Designing a small binder for ribosomal protein bL21

How does a small protein grip a surface that is partly oily, partly charged and edged with exposed backbone? That is the problem posed by this site on large ribosomal subunit protein bL21, from the Terrabacteria group. Hydrocarbon side chains need covering, backbone groups need hydrogen-bond partners, and nearby charges need water or a suitable counterpart. Every structure and binding effect described here comes from computation, and none has been measured.

The target sequence is: MFAIIETGGKQILVKEGQTIFIEKIEGQEGSTVKFDKVLLVGEKIGKPYLEKAYVEGVIQKQGKSKKIIVYRHNAKSTHKRKLGHRQPYTRVEVKKIVG

The starting binder, a miniprotein of 93 residues, is: DEEELEIILQILSELAKKVMAVRDEFKKKNKVPRDVQIERRKNKSGEYEFVIYADADADEDFKKELHKILEDVKREFKKRGIKRVKKIVVIYD

This is the structural model for those sequences.
């Protein structure tokens, strides 16, 4: 069963047990967070939100930069790449979808 | 208008089912990418973009299946006349 949550201006598909990377939210690692902006749960579609639905997760990490720009070792390519700017993110394990 | 948004969300849910099924299949074969994340974004023109994040070191056969799924989804949007979805892409990171 899937849900679609809205957080950080993005809509993200989630499943129970999935780890997701979202725009930083406040909270200590190990704490529980609740996402109450839910657009879809299973076959139920919100207009725009399912007001009785929510998704619960546990914050696993508060970090900066979830990407490293990969240096490609290609002949003849201009390989100069900027280092990725470190972006604040929160890594969350989805524990429960209710709705 | 609201009907179009419902169709978009339905197709996105179907995309997620297919992507996660392929991921789970490859996980059993010890060829799985570690994570796949599917996002819907809205651009400045109010149009939707679907973005799939997958691991850069994912198995090449998994990448092929993923792109096959994306092409099917692109075809479904075109078939149903959905104009508010402008981009469906995979980012490997």
């Amino acid at each position: 069963m899937f849900a679609i949550i809205e957080t950080g201006g993005k809509q993200i598909l989630v499943k129970e047990g999935q780890t997701i990377f979202i725009e930083k939210i406040e909270g200590q690692e190990g704490s529980t967070v609740k996402f109450d902006k839910v657009l879809l749960v299973g076959e139920k579609i919100g207009k725009p939100y399912l007001e009785k639905a929510y998704v619960e997760g546990v914050i696993q990490k508060q970090g900066k930069s979830k990407k490293i720009i990969v240096y490609r070792h290609n002949a003849k390519s201009t390989h100069k790449r900027k280092l990725g700017h470190r972006q604040p993110y929160t890594r969350v394990e989805v524990k429960k979808i209710v709705g | 208008d609201e009907e179009e948004l419902e169709i978009i969300l339905q197709i996105l849910s179907e995309l997620a089912k297919k992507v996660m099924a392929v991921r789970d299949e490859f996980k059993k074969k010890n060829k799985v990418p570690r994570d796949v994340q599917i996002e819907r974004r809205k651009n400045k023109s109010g149009e939707y973009e679907f973005v799939i994040y997958a691991d850069a070191d994912a198995d090449e056969d998994f990448k092929k299946e993923l792109h096959k799924i994306l092409e099917d989804v692109k075809r479904e949007f075109k078939k149903r006349g959905i104009k508010r979805v402008k981009k469906i892409v995979v980012i490997y990171d």

The binder's first helix lies across the target's F2, I4, L13 and I45. Its first strand runs beside a target strand, with the binder's I38 and R40 forming backbone hydrogen bonds to the target's L13 and Q11, respectively. Each candidate below is compared with the parent sequence, meaning the best design so far. Mutations are always in the binder.

Does D to T at position 93 weaken the interaction? No, the predicted interaction is essentially unaffected. This residue ends the binder chain in a loop, and neither aspartate nor threonine makes a lasting contact with the target. Removing a charge there seems to matter little, and the parent sequence stays.

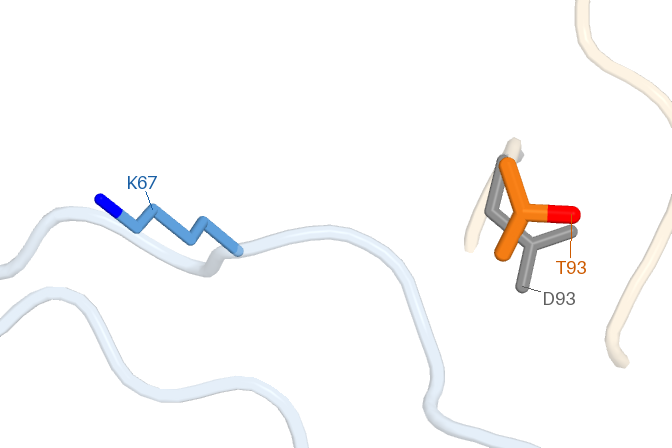
D to T at position 93 is shown with the target's K67, with the old side chain in gray, the new one in orange and target residues in blue. In every panel, a dashed line is a polar contact in that particular model; the text counts only contacts that most of the models share.

Is K to W at position 17, together with I to F at position 38, a good idea or a bad one? A bad one, as predicted binding drops sharply. In the parent sequence, the helix residue K17 rests against the target's F2, and the strand residue I38 against the target's L13. The candidate cannot be placed on the target with confidence, so its contacts are unknown. Two bulky rings may be more than the interface can accommodate, but neither can be blamed individually, and both are dropped.

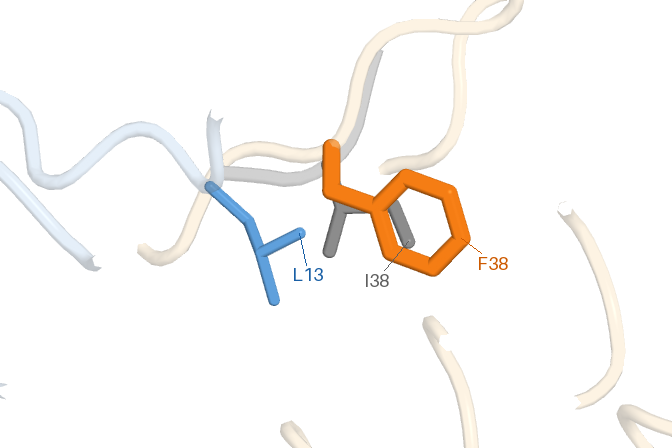
I to F at position 38 is shown with the target's L13.

Does L to R at position 5 gain or lose affinity? It gains predicted affinity. The leucine, early in the helix, has no lasting contact, whereas arginine hydrogen-bonds to the backbone of the target's G46. Its long side chain, tipped with hydrogen-bond donors, is well suited to reaching a loop's backbone oxygen, which may explain the gain. Elsewhere, the binder's Q37 picks up the target's F21, while the binder's L9 leaves the target's I45. This candidate becomes the parent sequence.

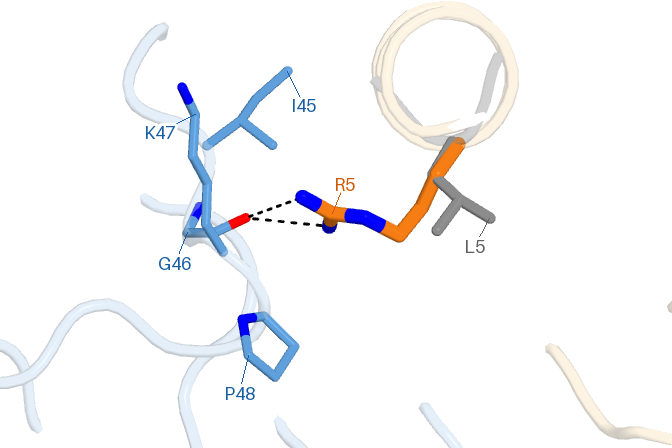
L to R at position 5 is shown with the target's I45, G46, K47 and P48.

Would S to F at position 13 improve on the new parent sequence? No, it is a predicted setback. The small helix serine only grazes the target's L13, L40 and G42, while phenylalanine presses against the target's F2, L40 and G42. However, the binder's L12, A16 and E6 lose their packing with the target's L13, F2 and I45, respectively. The ring probably makes room by displacing the helix, and a salt bridge gained between the binder's E6 and the target's K47 does not compensate. Serine stays.

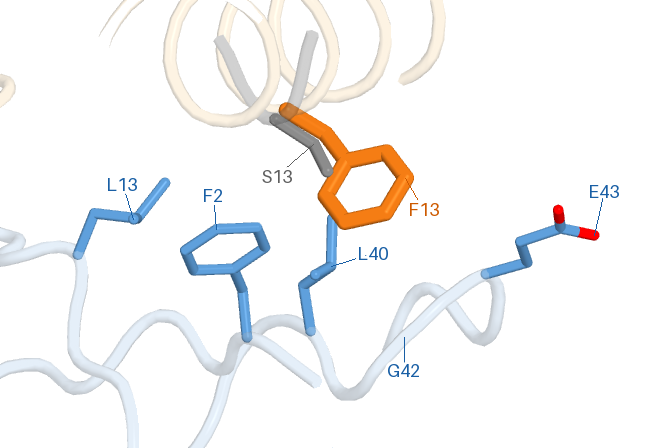
S to F at position 13 is shown with the target's F2, L13, L40, G42 and E43.

With L to P at position 12 and S to E at position 13, does the binder hold on as well as before? No, it is predicted to hold far less well. Proline still touches the target's I4 and L13, glutamate reaches the target's F2, and the binder's E71 and K74 gain hydrogen bonds to the target's H73. Yet proline lacks the backbone hydrogen a helix needs, and glutamate brings a charge to an oily surface. Either could be responsible, and neither is kept.

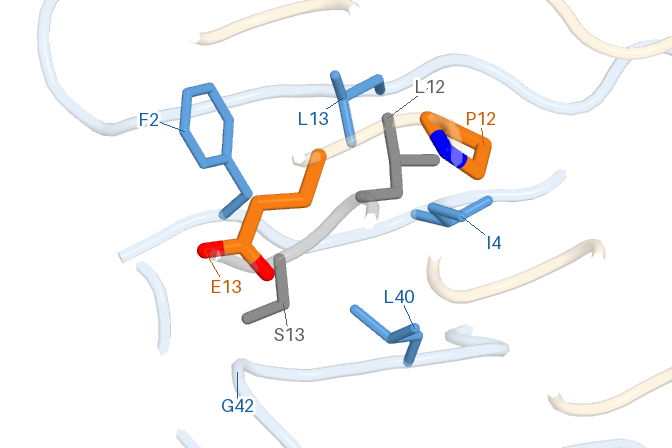
L to P at position 12 and S to E at position 13 are shown with the target's F2, I4, L13, L40 and G42.

Do Q to R at position 10 and R to H at position 41 help or harm? Together they help predicted binding. On the helix, arginine keeps the glutamine's contact with the target's I45 and adds a salt bridge to the target's E43. On the strand, the old R41 puts a positive charge near the target's positive K10, whereas histidine, usually neutral, settles against that lysine. Adding an attraction and removing a repulsion both make chemical sense, though their shares cannot be separated. Both mutations enter the parent sequence.

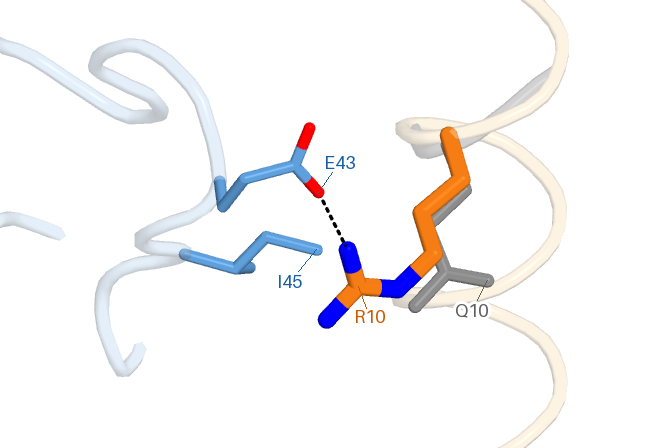
Q to R at position 10 is shown with the target's E43 and I45.

Do L to D at position 12 and I to F at position 38 weaken the interaction? Yes, the modelled interaction is much weaker. The binder's residue 12 shifts from the target's L13 to its I4, while F38 retains both the backbone bond and the packing with the target's L13. Placing aspartate against hydrocarbon is a likely cost, since its charge prefers water. The phenylalanine may contribute too, but it again arrives with another mutation and cannot be judged alone. The parent sequence stands.

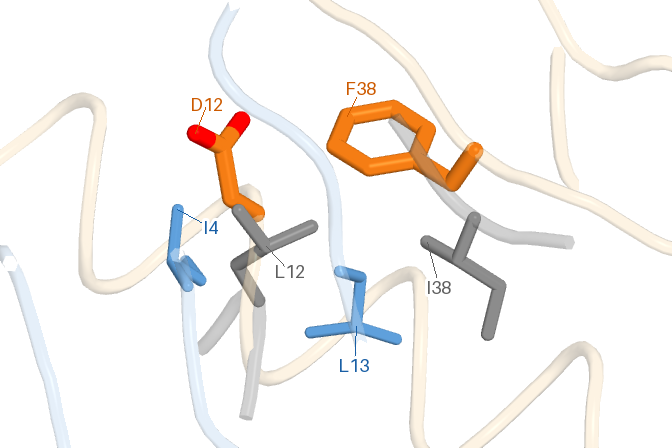
L to D at position 12 and I to F at position 38 are shown with the target's I4 and L13.

Is A to P at position 16 a good idea for binding? No, predicted binding falls a long way. Both residues lie against the target's F2 and L13, so the contacts do not explain the fall. Alanine strongly favors a helix, while proline in the middle of one tends to kink it, which could distort the binding face. Alanine is retained.

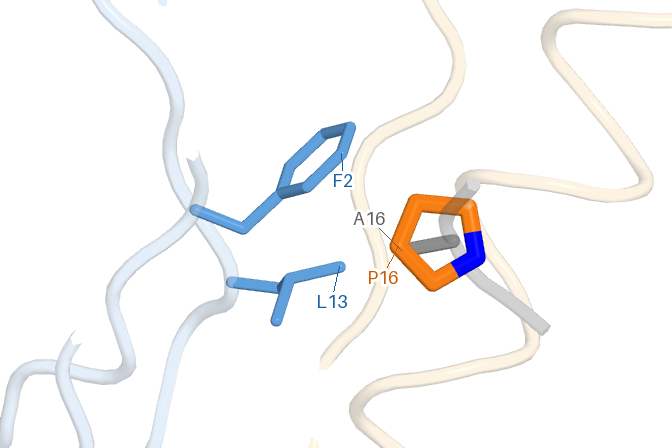
A to P at position 16 is shown with the target's F2 and L13.

Does E to S at position 2 gain or lose affinity? Neither, as computed affinity is about the same. The glutamate at the start of the helix only brushes the target's K47, and serine makes no regular contact. Opposite charges that meet so loosely probably contribute little. The parent sequence is unchanged.

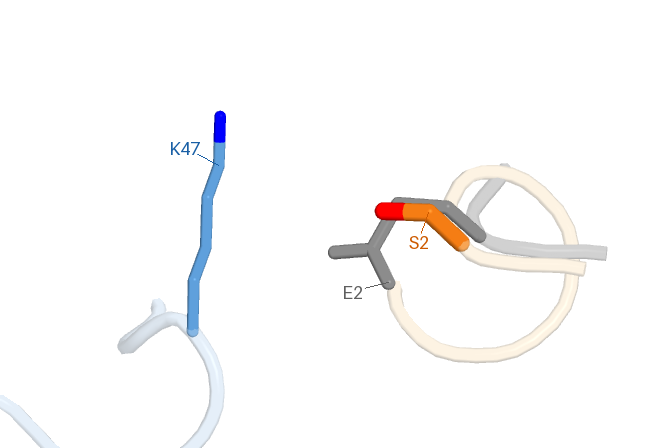
E to S at position 2 is shown with the target's K47.

Would I to A at position 38 be an improvement? No, it is a large predicted setback. Alanine preserves the backbone hydrogen bond to the target's L13 but loses the side-chain packing against it. New salt bridges, from the binder's D24 and E39 to the target's K15 and K10, do not rescue the candidate. Backbone pairing alone appears insufficient here: isoleucine supplies oily bulk and also favors a strand more than alanine does. It stays.

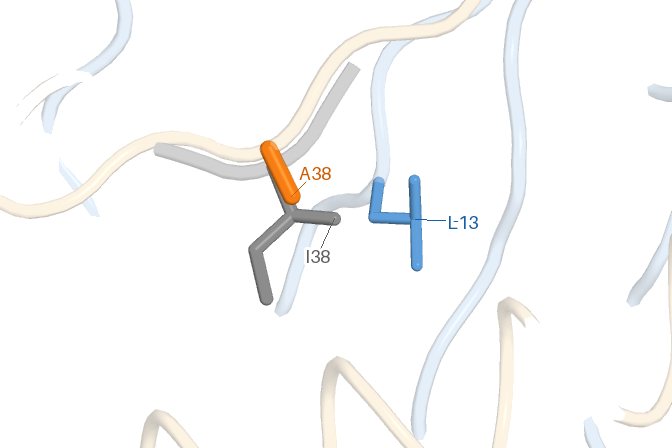
I to A at position 38 is shown with the target's L13.

With E to A at position 2, does the binder hold on as well as before? Yes, about as well in the prediction. The faint contact with the target's K47 disappears again, and contacts gained by the binder's R5 and D93, with the target's P48 and K67, bring no clear benefit. Position 2 seems tolerant, but there is no reason to replace the parent sequence.

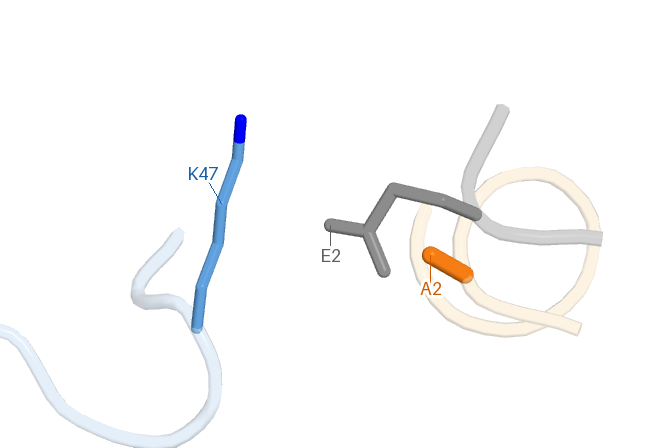
E to A at position 2 is shown with the target's K47.

Does L to K at position 12 help or harm? It greatly harms predicted binding. Leucine touches the target's L13, while lysine touches both I4 and L13 and hydrogen-bonds to the backbone of the target's Q11. That looks like a richer interface, but one hydrogen bond probably cannot repay the cost of drawing a charge out of water into an oily patch. This agrees with the aspartate candidate, and lysine is rejected.

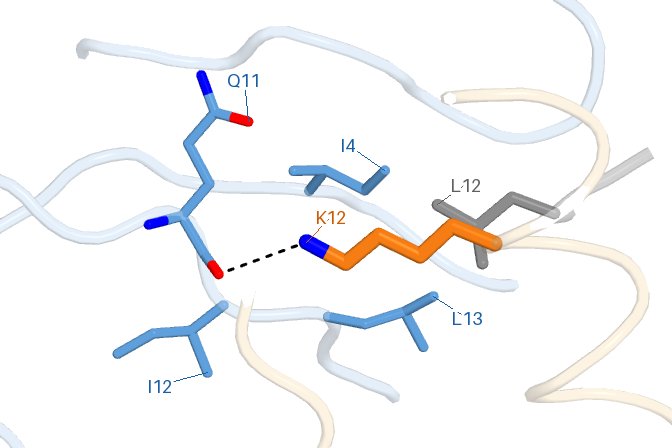
L to K at position 12 is shown with the target's I4, Q11, I12 and L13.

Does R to M at position 40 weaken the interaction? No, the predicted interaction is much the same. Methionine keeps this strand position's backbone bond and packing with the target's Q11, but gives up arginine's side-chain hydrogen bond to it. The binder's R5 and R10 gain bonds to the target's backbone at P48 and E43, which may offset the loss. Arginine remains in the parent sequence.

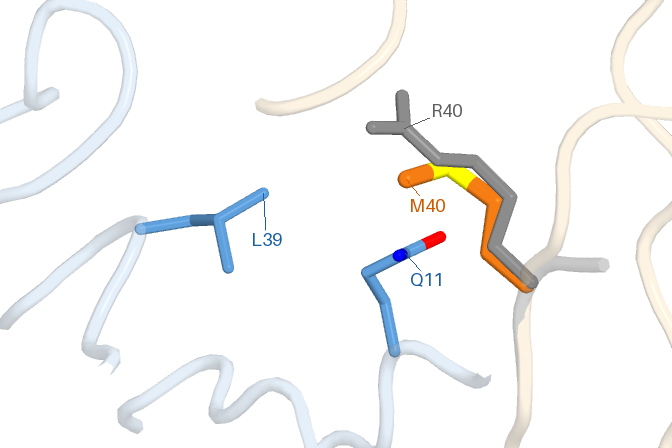
R to M at position 40 is shown with the target's Q11 and L39.

Is A to V at position 16 a good idea or a bad one? A bad one, with a steep drop in predicted binding. Valine touches the target's F2 and L13 just as alanine does, so again the contacts offer no explanation. Like proline, valine is larger than alanine and less comfortable in a helix. Both results suggest a snug spot that needs a small, helix-favoring residue, and alanine stays.

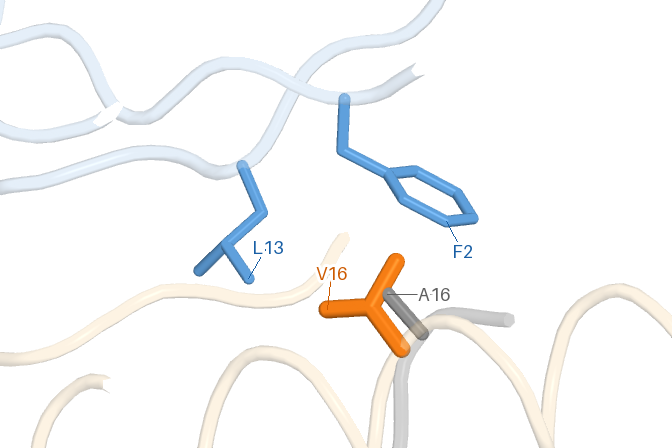
A to V at position 16 is shown with the target's F2 and L13.

Does K to L at position 17 gain or lose affinity? Neither, by prediction. Leucine lies against the target's F2, as lysine does, presumably because lysine's hydrocarbon stem already does a similar job. The salt bridge between the binder's R10 and the target's E43 disappears without evident net cost. The mutation is not carried forward.

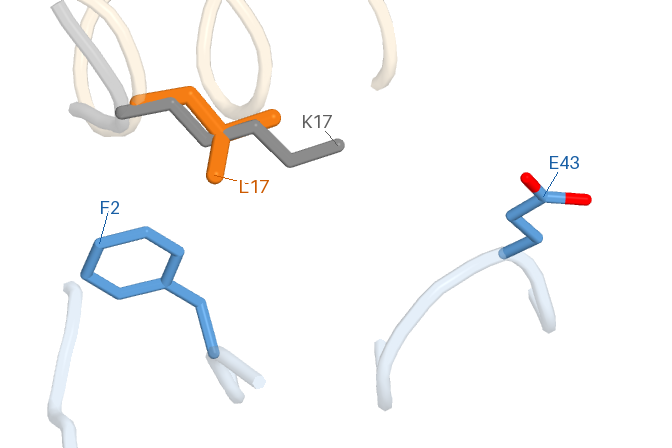
K to L at position 17 is shown with the target's F2 and E43.

Would L to F at position 12 improve on the parent sequence? Yes, it is a predicted improvement. The side chain trades the target's L13 for its I4, and unlike aspartate or lysine it offers this oily patch a broad, uncharged surface. The wider interface shifts too. The binder's M20 and D24 engage the target's K15, and the binder's E39 forms a salt bridge with the target's K10. Meanwhile the binder's E6 and I38 lose packing contacts, and its R10 loses its salt bridge. The gain may reflect this resettling as well as the ring itself. The candidate becomes the parent sequence.

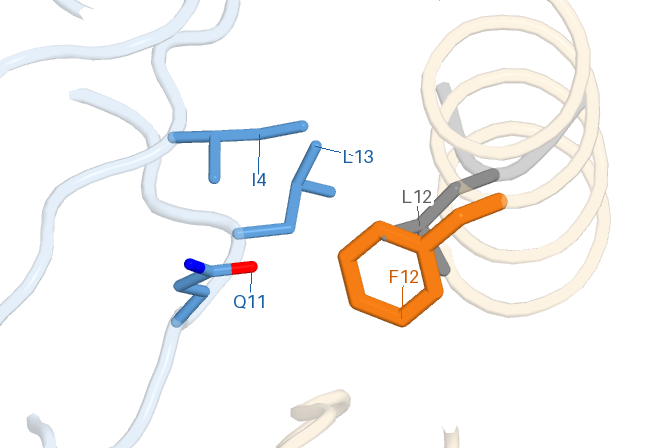
L to F at position 12 is shown with the target's I4, Q11 and L13.

With F12 now in the binder, does R to M at position 40 hold on as well as arginine? No, it is predicted to hold less well. The side-chain hydrogen bond to the target's Q11 is lost as before, but this time the binder's M20 also leaves the target's K15, and its E39 loses the salt bridge to the target's K10. The binder's E14 also comes near the target's like-charged E43. The cost of a mutation apparently depends on the rest of the interface, and arginine is kept.

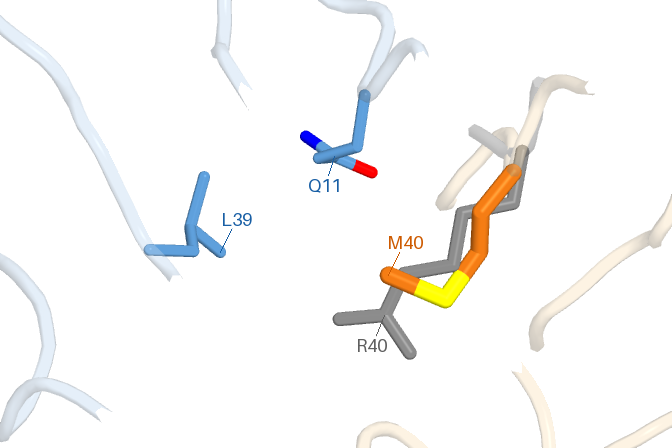
R to M at position 40 is shown with the target's Q11 and L39.

The best design overall carries L to R at position 5, Q to R at position 10, L to F at position 12 and R to H at position 41. It is predicted to bind far better than the starting binder, with a confidently modelled interface.

Its sequence is: DEEEREIILRIFSELAKKVMAVRDEFKKKNKVPRDVQIERHKNKSGEYEFVIYADADADEDFKKELHKILEDVKREFKKRGIKRVKKIVVIYD

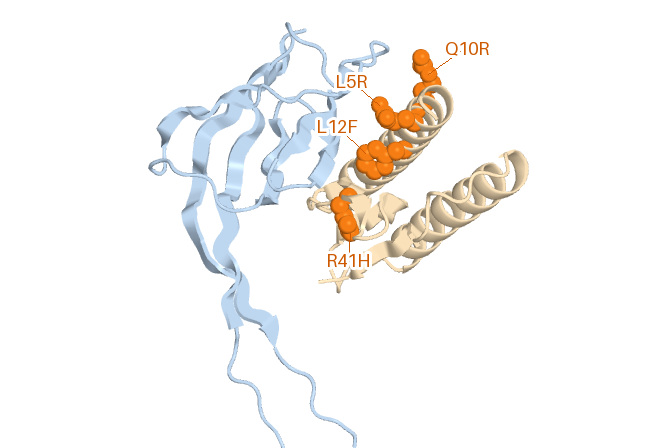
The final complex is shown with the target in pale blue, the binder in pale orange and the side chains that differ from the start as orange spheres.

So what does this target want? The predictions favor a helix that covers its oily patch, with the binder's L9 and F12 on the target's I4, A16 on the target's L13, and K17 and M20 on the target's F2. Position 12 does best with a large, uncharged side chain, positions 13 and 16 with small ones, and position 17 accepts lysine or leucine. Alongside, they favor a strand spanning binder positions 37 to 41 that pairs with the target's backbone, with isoleucine at 38 and arginine at 40 to hydrogen-bond to the target's Q11.

Around the edge, the favored design sets the binder's D24 and E39 against the target's K15 and K10, with histidine at 41. Arginines at binder positions 5 and 10 arrive with predicted gains, although their contacts do not persist in the final model, and positions 2 and 93 seem to matter little. The predictions argue against proline within the helix, charge at position 12, added bulk at 13 or 16, and trimming position 38 to alanine.